# Designing a minibinder for an SMI1/KNR4 family protein

The target is an SMI1/KNR4 family protein.

Target sequence: MSEQQPAEVPAEVVEAGRVRLAEWLTAQAPSPDLGATPEDLADWQARPAEEFLVFVPPGYANQVFLVAEHGVSSFAPSEQSLEEAMAAARPQA

Starting binder sequence: RELKAEYLPKIEKEIEKKNGEGLKEVIRKILDDEDFKALLYAWEKTSGGDFNLFRRILRRYFRRKQ

Computed backbone of the complex, before any changes:
């Protein structure tokens, strides 16, 4: 299995991020049936950006997801740039 | 909650066309308010636009109601 990332992220790190993302999606959902499992996200591409692992759903991009040690968040690419979304996702000092 | 057999082909048609806006309109027209809100959330938020994941969520949602 080959990864196409310039600064390669170890597979175990991507998998841990996928697990955290799936848990977050399920916790956000109105019911568990509307959430996701890590297996559901297996084909979502992940790439690093600063302290974030960025997950991009295939298909029609309604949301892009940011996973970091400090939390999980999402943004609509039609409304924000990745840089804006990363700034918004950081804890305020 | 029961998905009428005539509705799945209409939803699948919009998925096959990869038409996210059309998908929302079809869901609104054929589902009651509770199901519409649930599936719209799944399409926009949980799946993030992943048609295959939305399809799996759709089938999970109605399976438990059958």
């Amino acid at each position: 299995m080959s990864e196409q990332q310039p600064a390669e992220v170890p597979a175990e790190v991507v998998e841990a991020g996928r697990v955290r993302l799936a848990e977050w999606l399920t916790a956000q959902a109105p019911s568990p049936d509307l959430g996701a499992t890590p297996e559901d996200l297996a084909d979502w591409q992940a790439r690093p950006a600063e302290e974030f692992l960025v997950f991009v759903p295939p298909g029609y991009a309604n949301q892009v997801f940011l996973v970091a040690e400090h939390g999980v968040s999402s943004f609509a690419p039609s409304e924000q740039s990745l840089e804006e979304a990363m700034a918004a996702a950081r804890p305020q000092a | 909650r029961e998905l009428k057999a005539e509705y799945l082909p209409k939803i699948e048609k919009e998925i096959e066309k990869k038409n996210g806006e059309g998908l929302k309109e079809v869901i609104r027209k054929i589902l009651d308010d509770e199901d519409f809100k649930a599936l719209l959330y799944a399409w926009e938020k949980t799946s993030g636009g992943d048609f295959n994941l939305f399809r799996r969520i759709l089938r999970r949602y109605f399976r438990r109601k059958q």

Every structure and binding effect described here is predicted by computation rather than measured.

## 1. A38L/D50N

The starting design is our first baseline. Its Ala38, in helix 3, rests against target Leu34. Its loop residue Asp50 hydrogen-bonds to target Trp44 and touches Pro58, close to the like-charged Asp43. Which is predicted to bind more tightly, A38L/D50N or the baseline?

Result: The baseline. Leu38 adds target Pro30, while Asn50 meets Pro57 and bonds to the Pro58 backbone. Losing the Trp44 bond may outweigh any relief from charge repulsion, though either replacement could be responsible.

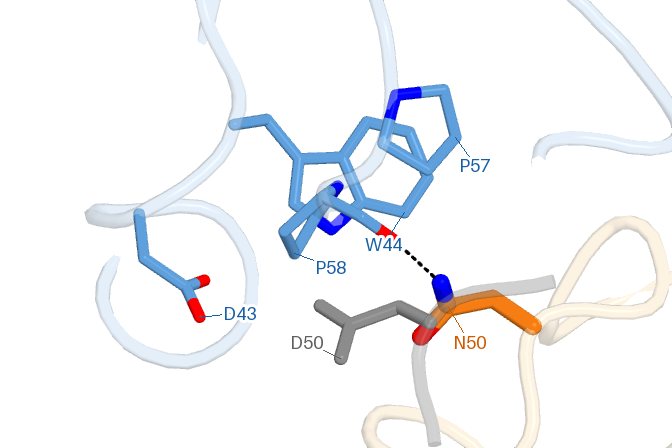
D50N beside target Asp43, Trp44, Pro57 and Pro58, with the old side chain gray, the new one orange and target residues blue. Here and below, any dashes link polar atoms that lie close in one sampled model; some don't hold up in repeat predictions, and the text doesn't count them.

## 2. Y41M/T46Y

In binder helix 3, Tyr41 bonds to the target's Gln28 backbone and lies against Ala29 and Pro30. Binder Thr46 bonds to the target's Leu34 backbone and touches Gly35. Would we expect Y41M/T46Y to bind less well than the baseline?

Result: Yes, weaker binding is expected. Tyr46 takes over the bond to target Gln28 and the contact with Ala29, but Met41 finds no lasting partner. One residue now serves where two did, which may explain the loss.

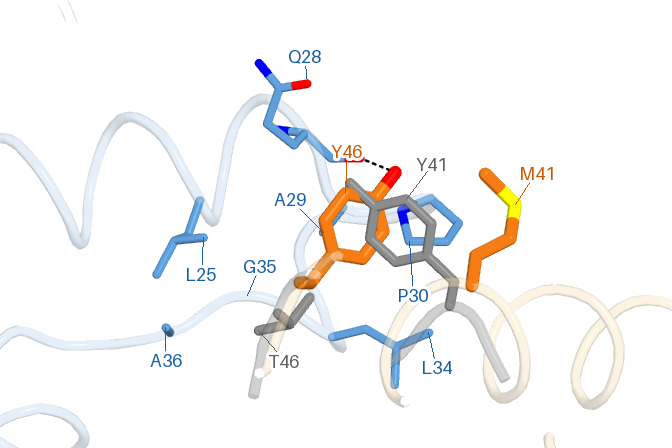
Y41M/T46Y with target Gln28, Ala29, Pro30, Leu34 and Gly35.

## 3. G20M/R64Q

Binder Gly20, in helix 2, has no stable target contact, while Arg64, in helix 4, forms a salt bridge with target Asp33. How does G20M/R64Q change predicted affinity?

Result: It probably leaves it unchanged, and the baseline stays. Met20 gains no partner and Gln64 only grazes Asp33, suggesting that this salt bridge is dispensable.

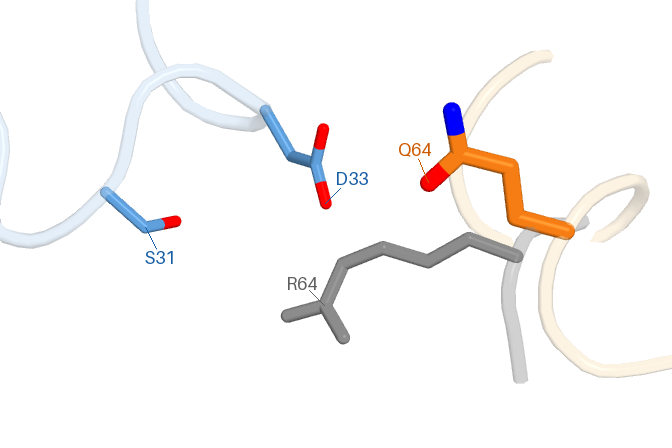
R64Q with target Ser31 and Asp33.

## 4. D50G

This replacement removes the binder loop side chain that meets target Trp44 and Pro58. True or false: D50G is predicted to bind less tightly than the baseline.

Result: True, and by a wide margin. No reliable bound arrangement emerges. Glycine cannot supply a side-chain hydrogen bond, and it probably loosens the loop as well.

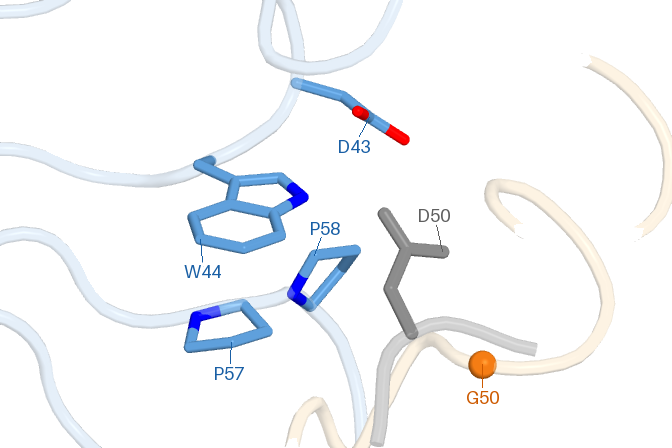
D50G with target Asp43, Trp44, Pro57 and Pro58.

## 5. W43H/D50S

Binder Trp43, in helix 3, leans on target Tyr60 and bonds through its backbone to Asn62. Binder Asp50 engages target Trp44. Which has the tighter modelled binding, W43H/D50S or the baseline?

Result: The baseline does. His43 holds no steady contact, Ser50 merely brushes target Trp44 and Pro57, and binder Arg56 switches its salt bridge from target Asp40 to Asp43. Serine may be too short to stand in for aspartate, but its effect is not isolated.

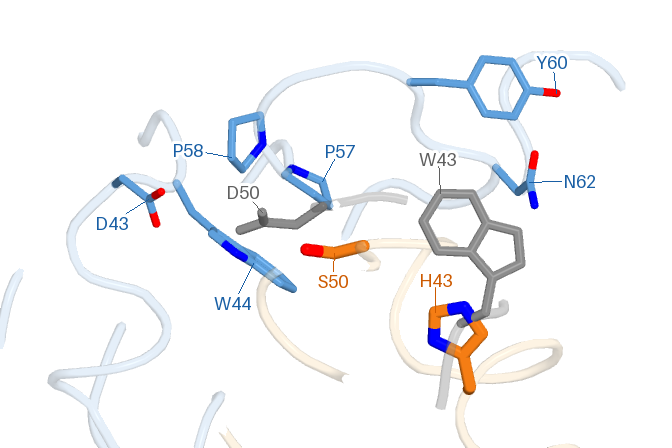
W43H/D50S with target Trp44, Pro57, Tyr60 and Asn62.

## 6. T46M/F51W

Binder Thr46 meets target Leu34 and Gly35, and binder Phe51, in helix 4, sits against target Tyr60. Should we anticipate weaker binding from T46M/F51W?

Result: Yes, far weaker binding is predicted, and the binder cannot be placed with confidence. Both side chains grow, so crowding at either site is plausible.

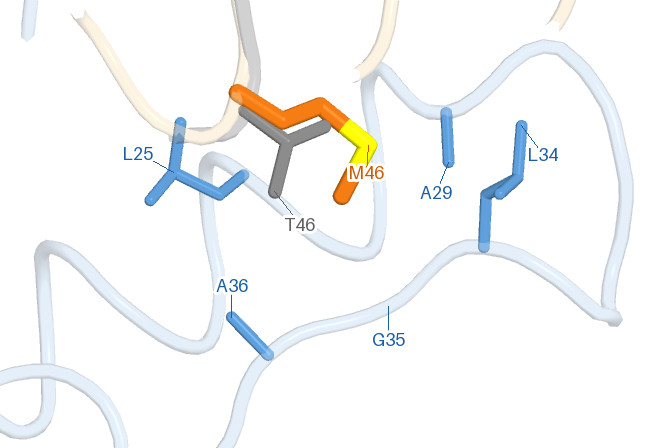
T46M with target Leu25, Ala29, Leu34 and Gly35.

## 7. R56H

Arg56, in binder helix 4, holds target Asp40 through a salt bridge and a hydrogen bond to its backbone. What does R56H do to predicted affinity?

Result: It probably lowers it sharply, leaving no dependable model of the complex. Histidine is shorter and mostly uncharged, so it likely cannot reproduce arginine's hold.

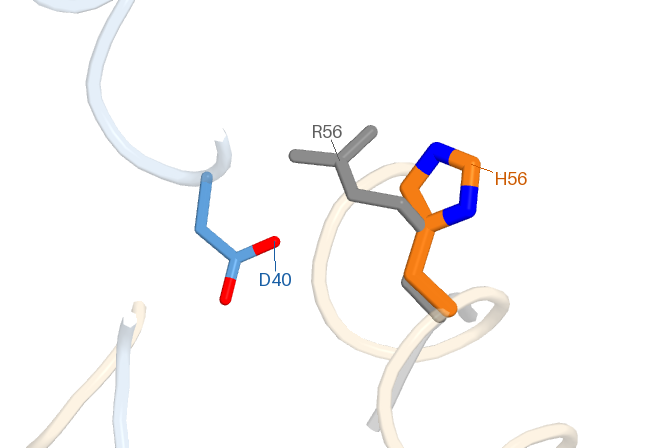
R56H with target Asp40.

## 8. T46I/R64S

Binder Thr46 bonds to the target's Leu34 backbone, and binder Arg64 pairs with target Asp33. True or false: T46I/R64S is predicted to bind less tightly than the baseline.

Result: False; predicted binding is tighter, and this variant becomes the baseline. Ile46 gives up the hydrogen bond and nestles against target Leu25, Ala29 and Gly35, while Ser64 hydrogen-bonds to target Asp33. A compact hydrophobic side chain seems to suit that nonpolar patch, although Ser64 may also contribute.

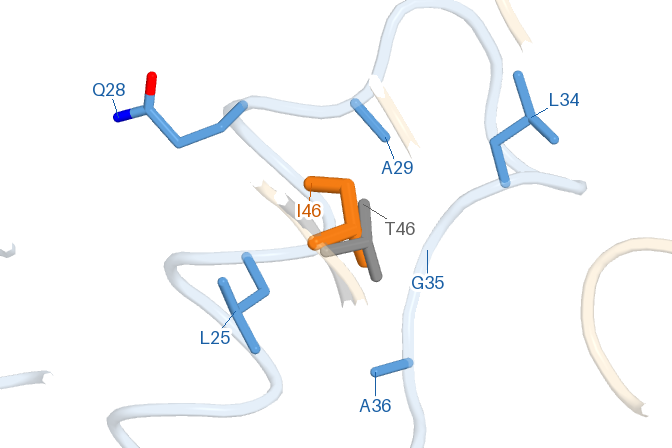
T46I with target Leu25, Ala29, Leu34 and Gly35.

## 9. I46R/L53I

Binder Ile46 now occupies the patch around target Leu25, while Leu53, in binder helix 4, lies against target Asp40 and Trp44. Which should bind more tightly, I46R/L53I or the baseline?

Result: The baseline, by a large predicted margin. The variant has no convincing bound position. Arginine may bring charge into a nonpolar site, and isoleucine's branching near the backbone may fit position 53 poorly.

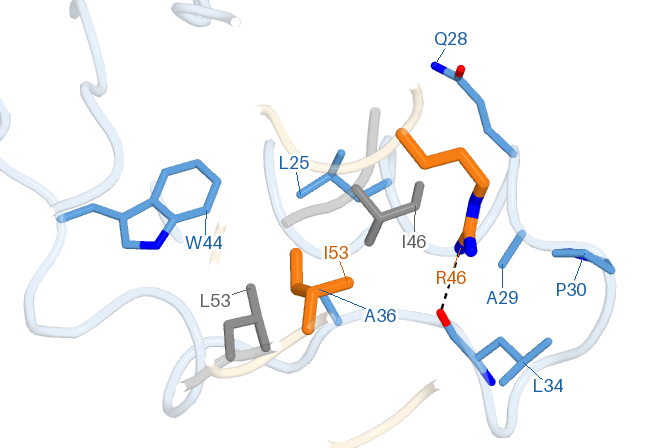
I46R/L53I with target Leu25, Ala29, Leu34 and Trp44.

## 10. L53F

Here an aromatic ring replaces the binder leucine beside target Asp40 and Trp44. Would we expect L53F to bind less well than the baseline?

Result: Yes, weaker binding is expected. Phe53 keeps both partners and adds target Ala36 and Leu41, but binder Gly49 loses its backbone bond to target Tyr60. The ring may nudge the nearby loop out of place; touching more residues need not mean fitting better.

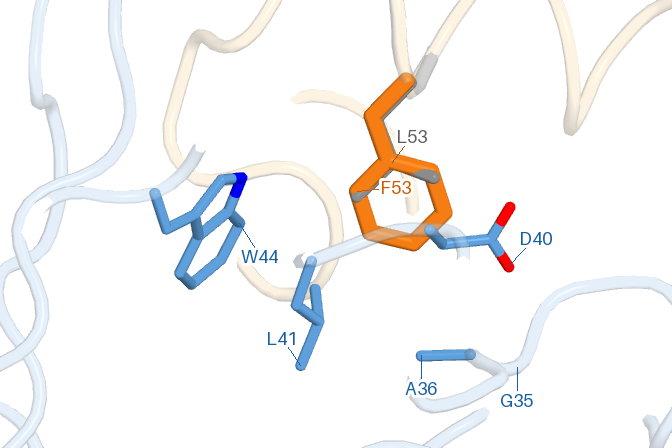
L53F with target Ala36, Asp40, Leu41 and Trp44.

## 11. W43Y

In the current baseline, binder Trp43 only skims target Asn62. How does W43Y change predicted affinity?

Result: It probably raises it, and W43Y joins the baseline. Tyr43 touches Asn62 just as lightly. Binder Ser64 gains packing against target Asp33, while the binder loop loses backbone bonds to target Gln63 and Tyr60. These contacts do not readily explain the gain.

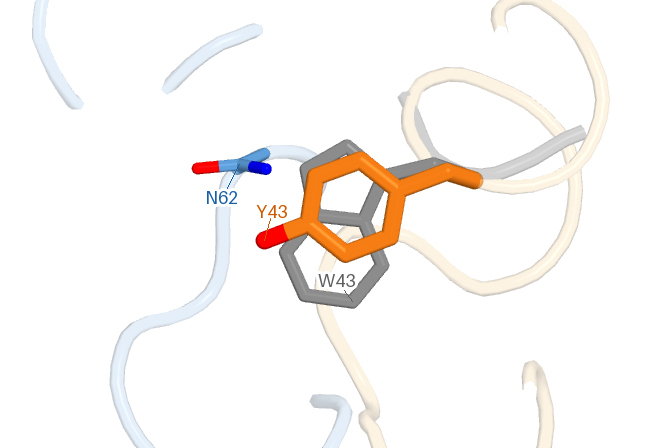
W43Y with target Asn62.

## 12. Y41F

Binder Tyr41 now rests on target Pro30, and this replacement removes its hydroxyl. True or false: Y41F is predicted to bind less tightly than the baseline.

Result: False; predicted binding is roughly equal, so Tyr41 stays. Phe41 lies against target Gln28 and Pro30, suggesting that the ring matters more than the hydroxyl.

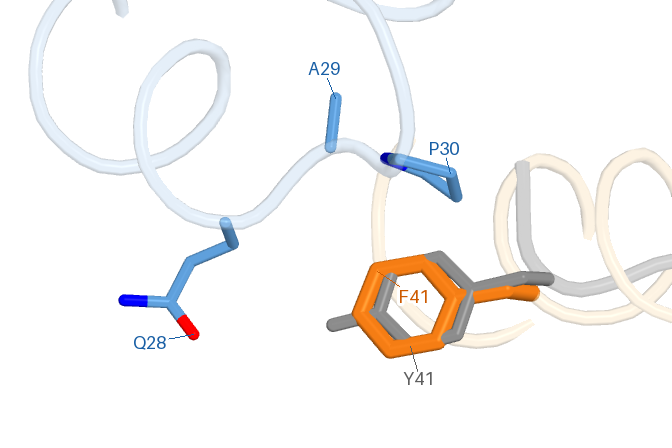
Y41F with target Gln28, Ala29 and Pro30.

## 13. G48Q

Gly48, in the binder loop, makes a backbone-to-backbone hydrogen bond with target Asn62. Compare G48Q with the baseline: which is predicted to hold the target more tightly?

Result: The baseline, by far. Gln48 reaches target Trp44, Pro57, Gln63 and Phe65, but the backbone bond disappears. Glycine probably permits a close approach or a loop shape that a larger residue disrupts.

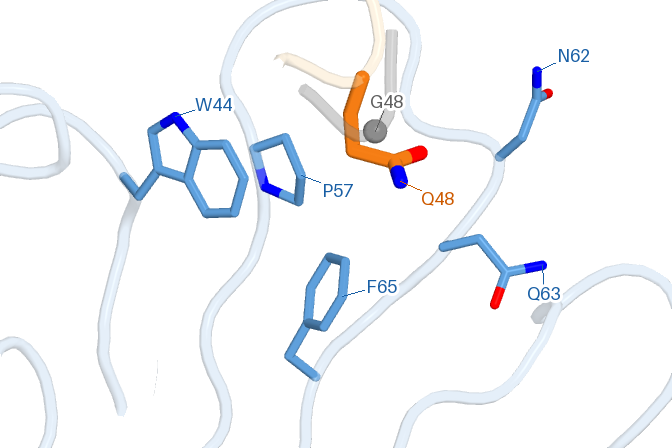
G48Q with target Trp44, Pro57, Asn62, Gln63 and Phe65.

## 14. D32S

Asp32 lies in the binder loop before helix 3 and makes no lasting contact with the target. Should we anticipate weaker binding from D32S?

Result: No, better binding is predicted, and D32S is carried forward. Ser32 has no steady partner either, so contacts offer no explanation. Removing a negative charge might ease repulsion from this acidic target.

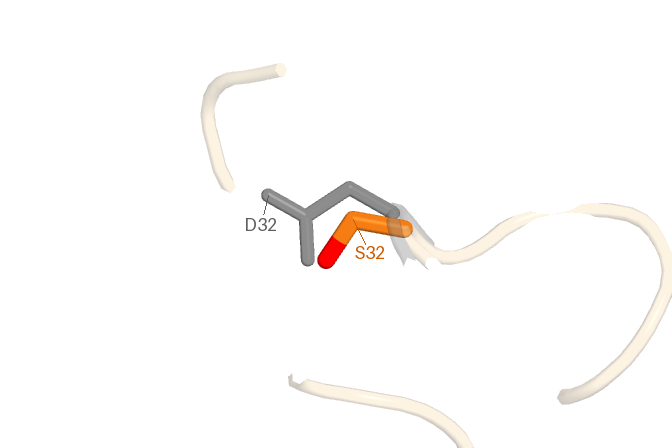
D32S, with no target residue near enough to be drawn.

## 15. G48M/G49F

Binder Gly48 bonds to the target's Asn62 backbone, and its neighbor Gly49 lightly touches target Pro58, Tyr60 and Asn62. What does G48M/G49F do to predicted affinity?

Result: It probably lowers it greatly. Phe49 reaches target Gln63 and Phe65, but Met48 loses the backbone bond, and binder Ile46 leaves target Leu25 and Ala29. Bulk in the loop seems to unseat the adjoining helix too.

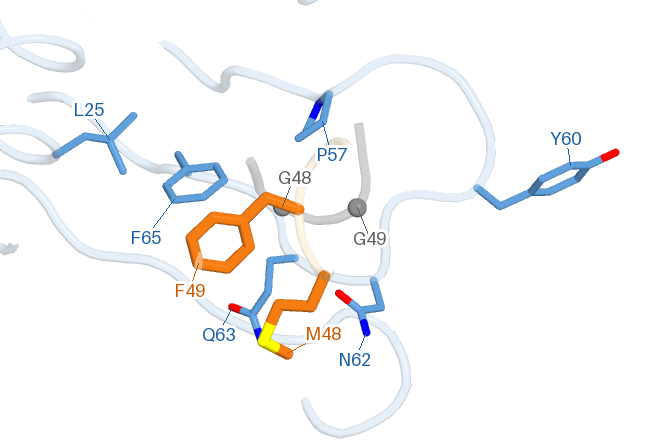
G48M/G49F with target Leu25, Tyr60, Asn62, Gln63 and Phe65.

## 16. A38N

Binder Ala38, in helix 3, now sits against target Pro30. True or false: A38N is predicted to bind less tightly than the baseline.

Result: False; predicted binding is about the same, and Ala38 stays. Asn38 touches target Pro30 and Leu34, and binder Tyr41 regains its bond to the target's Gln28 backbone. The cost of partly burying a polar amide may offset these additions.

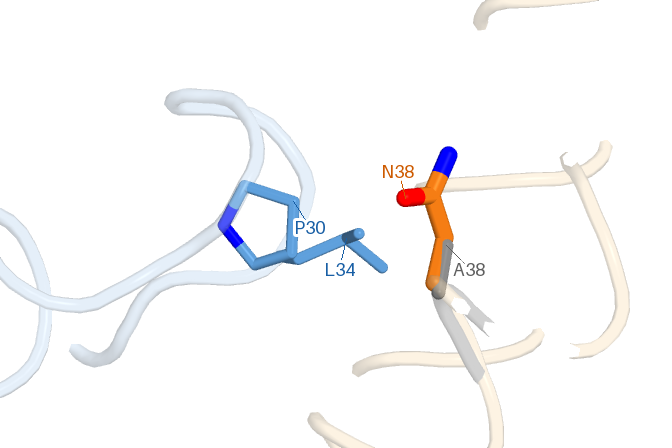
A38N with target Pro30 and Leu34.

## The final design and what the target wants

The best design is variant 14, which carries D32S/W43Y/T46I/R64S and is predicted to bind far better than the starting design, with a confidently modelled interface.

Final binder sequence: RELKAEYLPKIEKEIEKKNGEGLKEVIRKILSDEDFKALLYAYEKISGGDFNLFRRILRRYFRSKQ

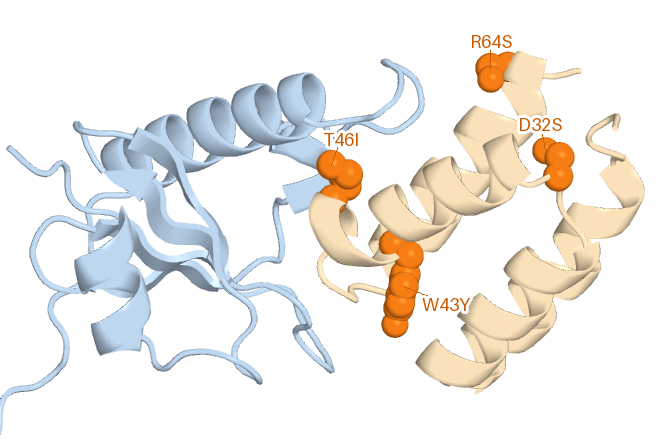
The final complex, with the target pale blue, the binder pale orange and the side chains changed by D32S/W43Y/T46I/R64S as orange spheres.

The predictions favor a binder that presents helices 3 and 4 and the loop between them. On helix 3, they favor an aromatic ring at position 41 against target Pro30, and isoleucine at 46 against target Leu25, Ala29 and Gly35. Variants with tyrosine, methionine or arginine at 46 fare worse, although that position never changes alone.

In the loop, they favor glycine at 48 for its backbone bond to target Asn62, probably glycine at 49, and aspartate at 50 for its bond to target Trp44, despite the nearby negative charge. On helix 4, they favor leucine at 53 against target Trp44 and arginine at 56 against target Asp40. Binder Arg60 also pairs with Asp40, and binder Ile57 and Tyr61 cover target Leu34, though these three go untested.

At the margins, the predictions prefer serine at 32 and tyrosine at 43, and accept serine at 64. Above all, they argue against crowding the glycine loop, stripping the side chain from binder Asp50 or giving up binder Arg56.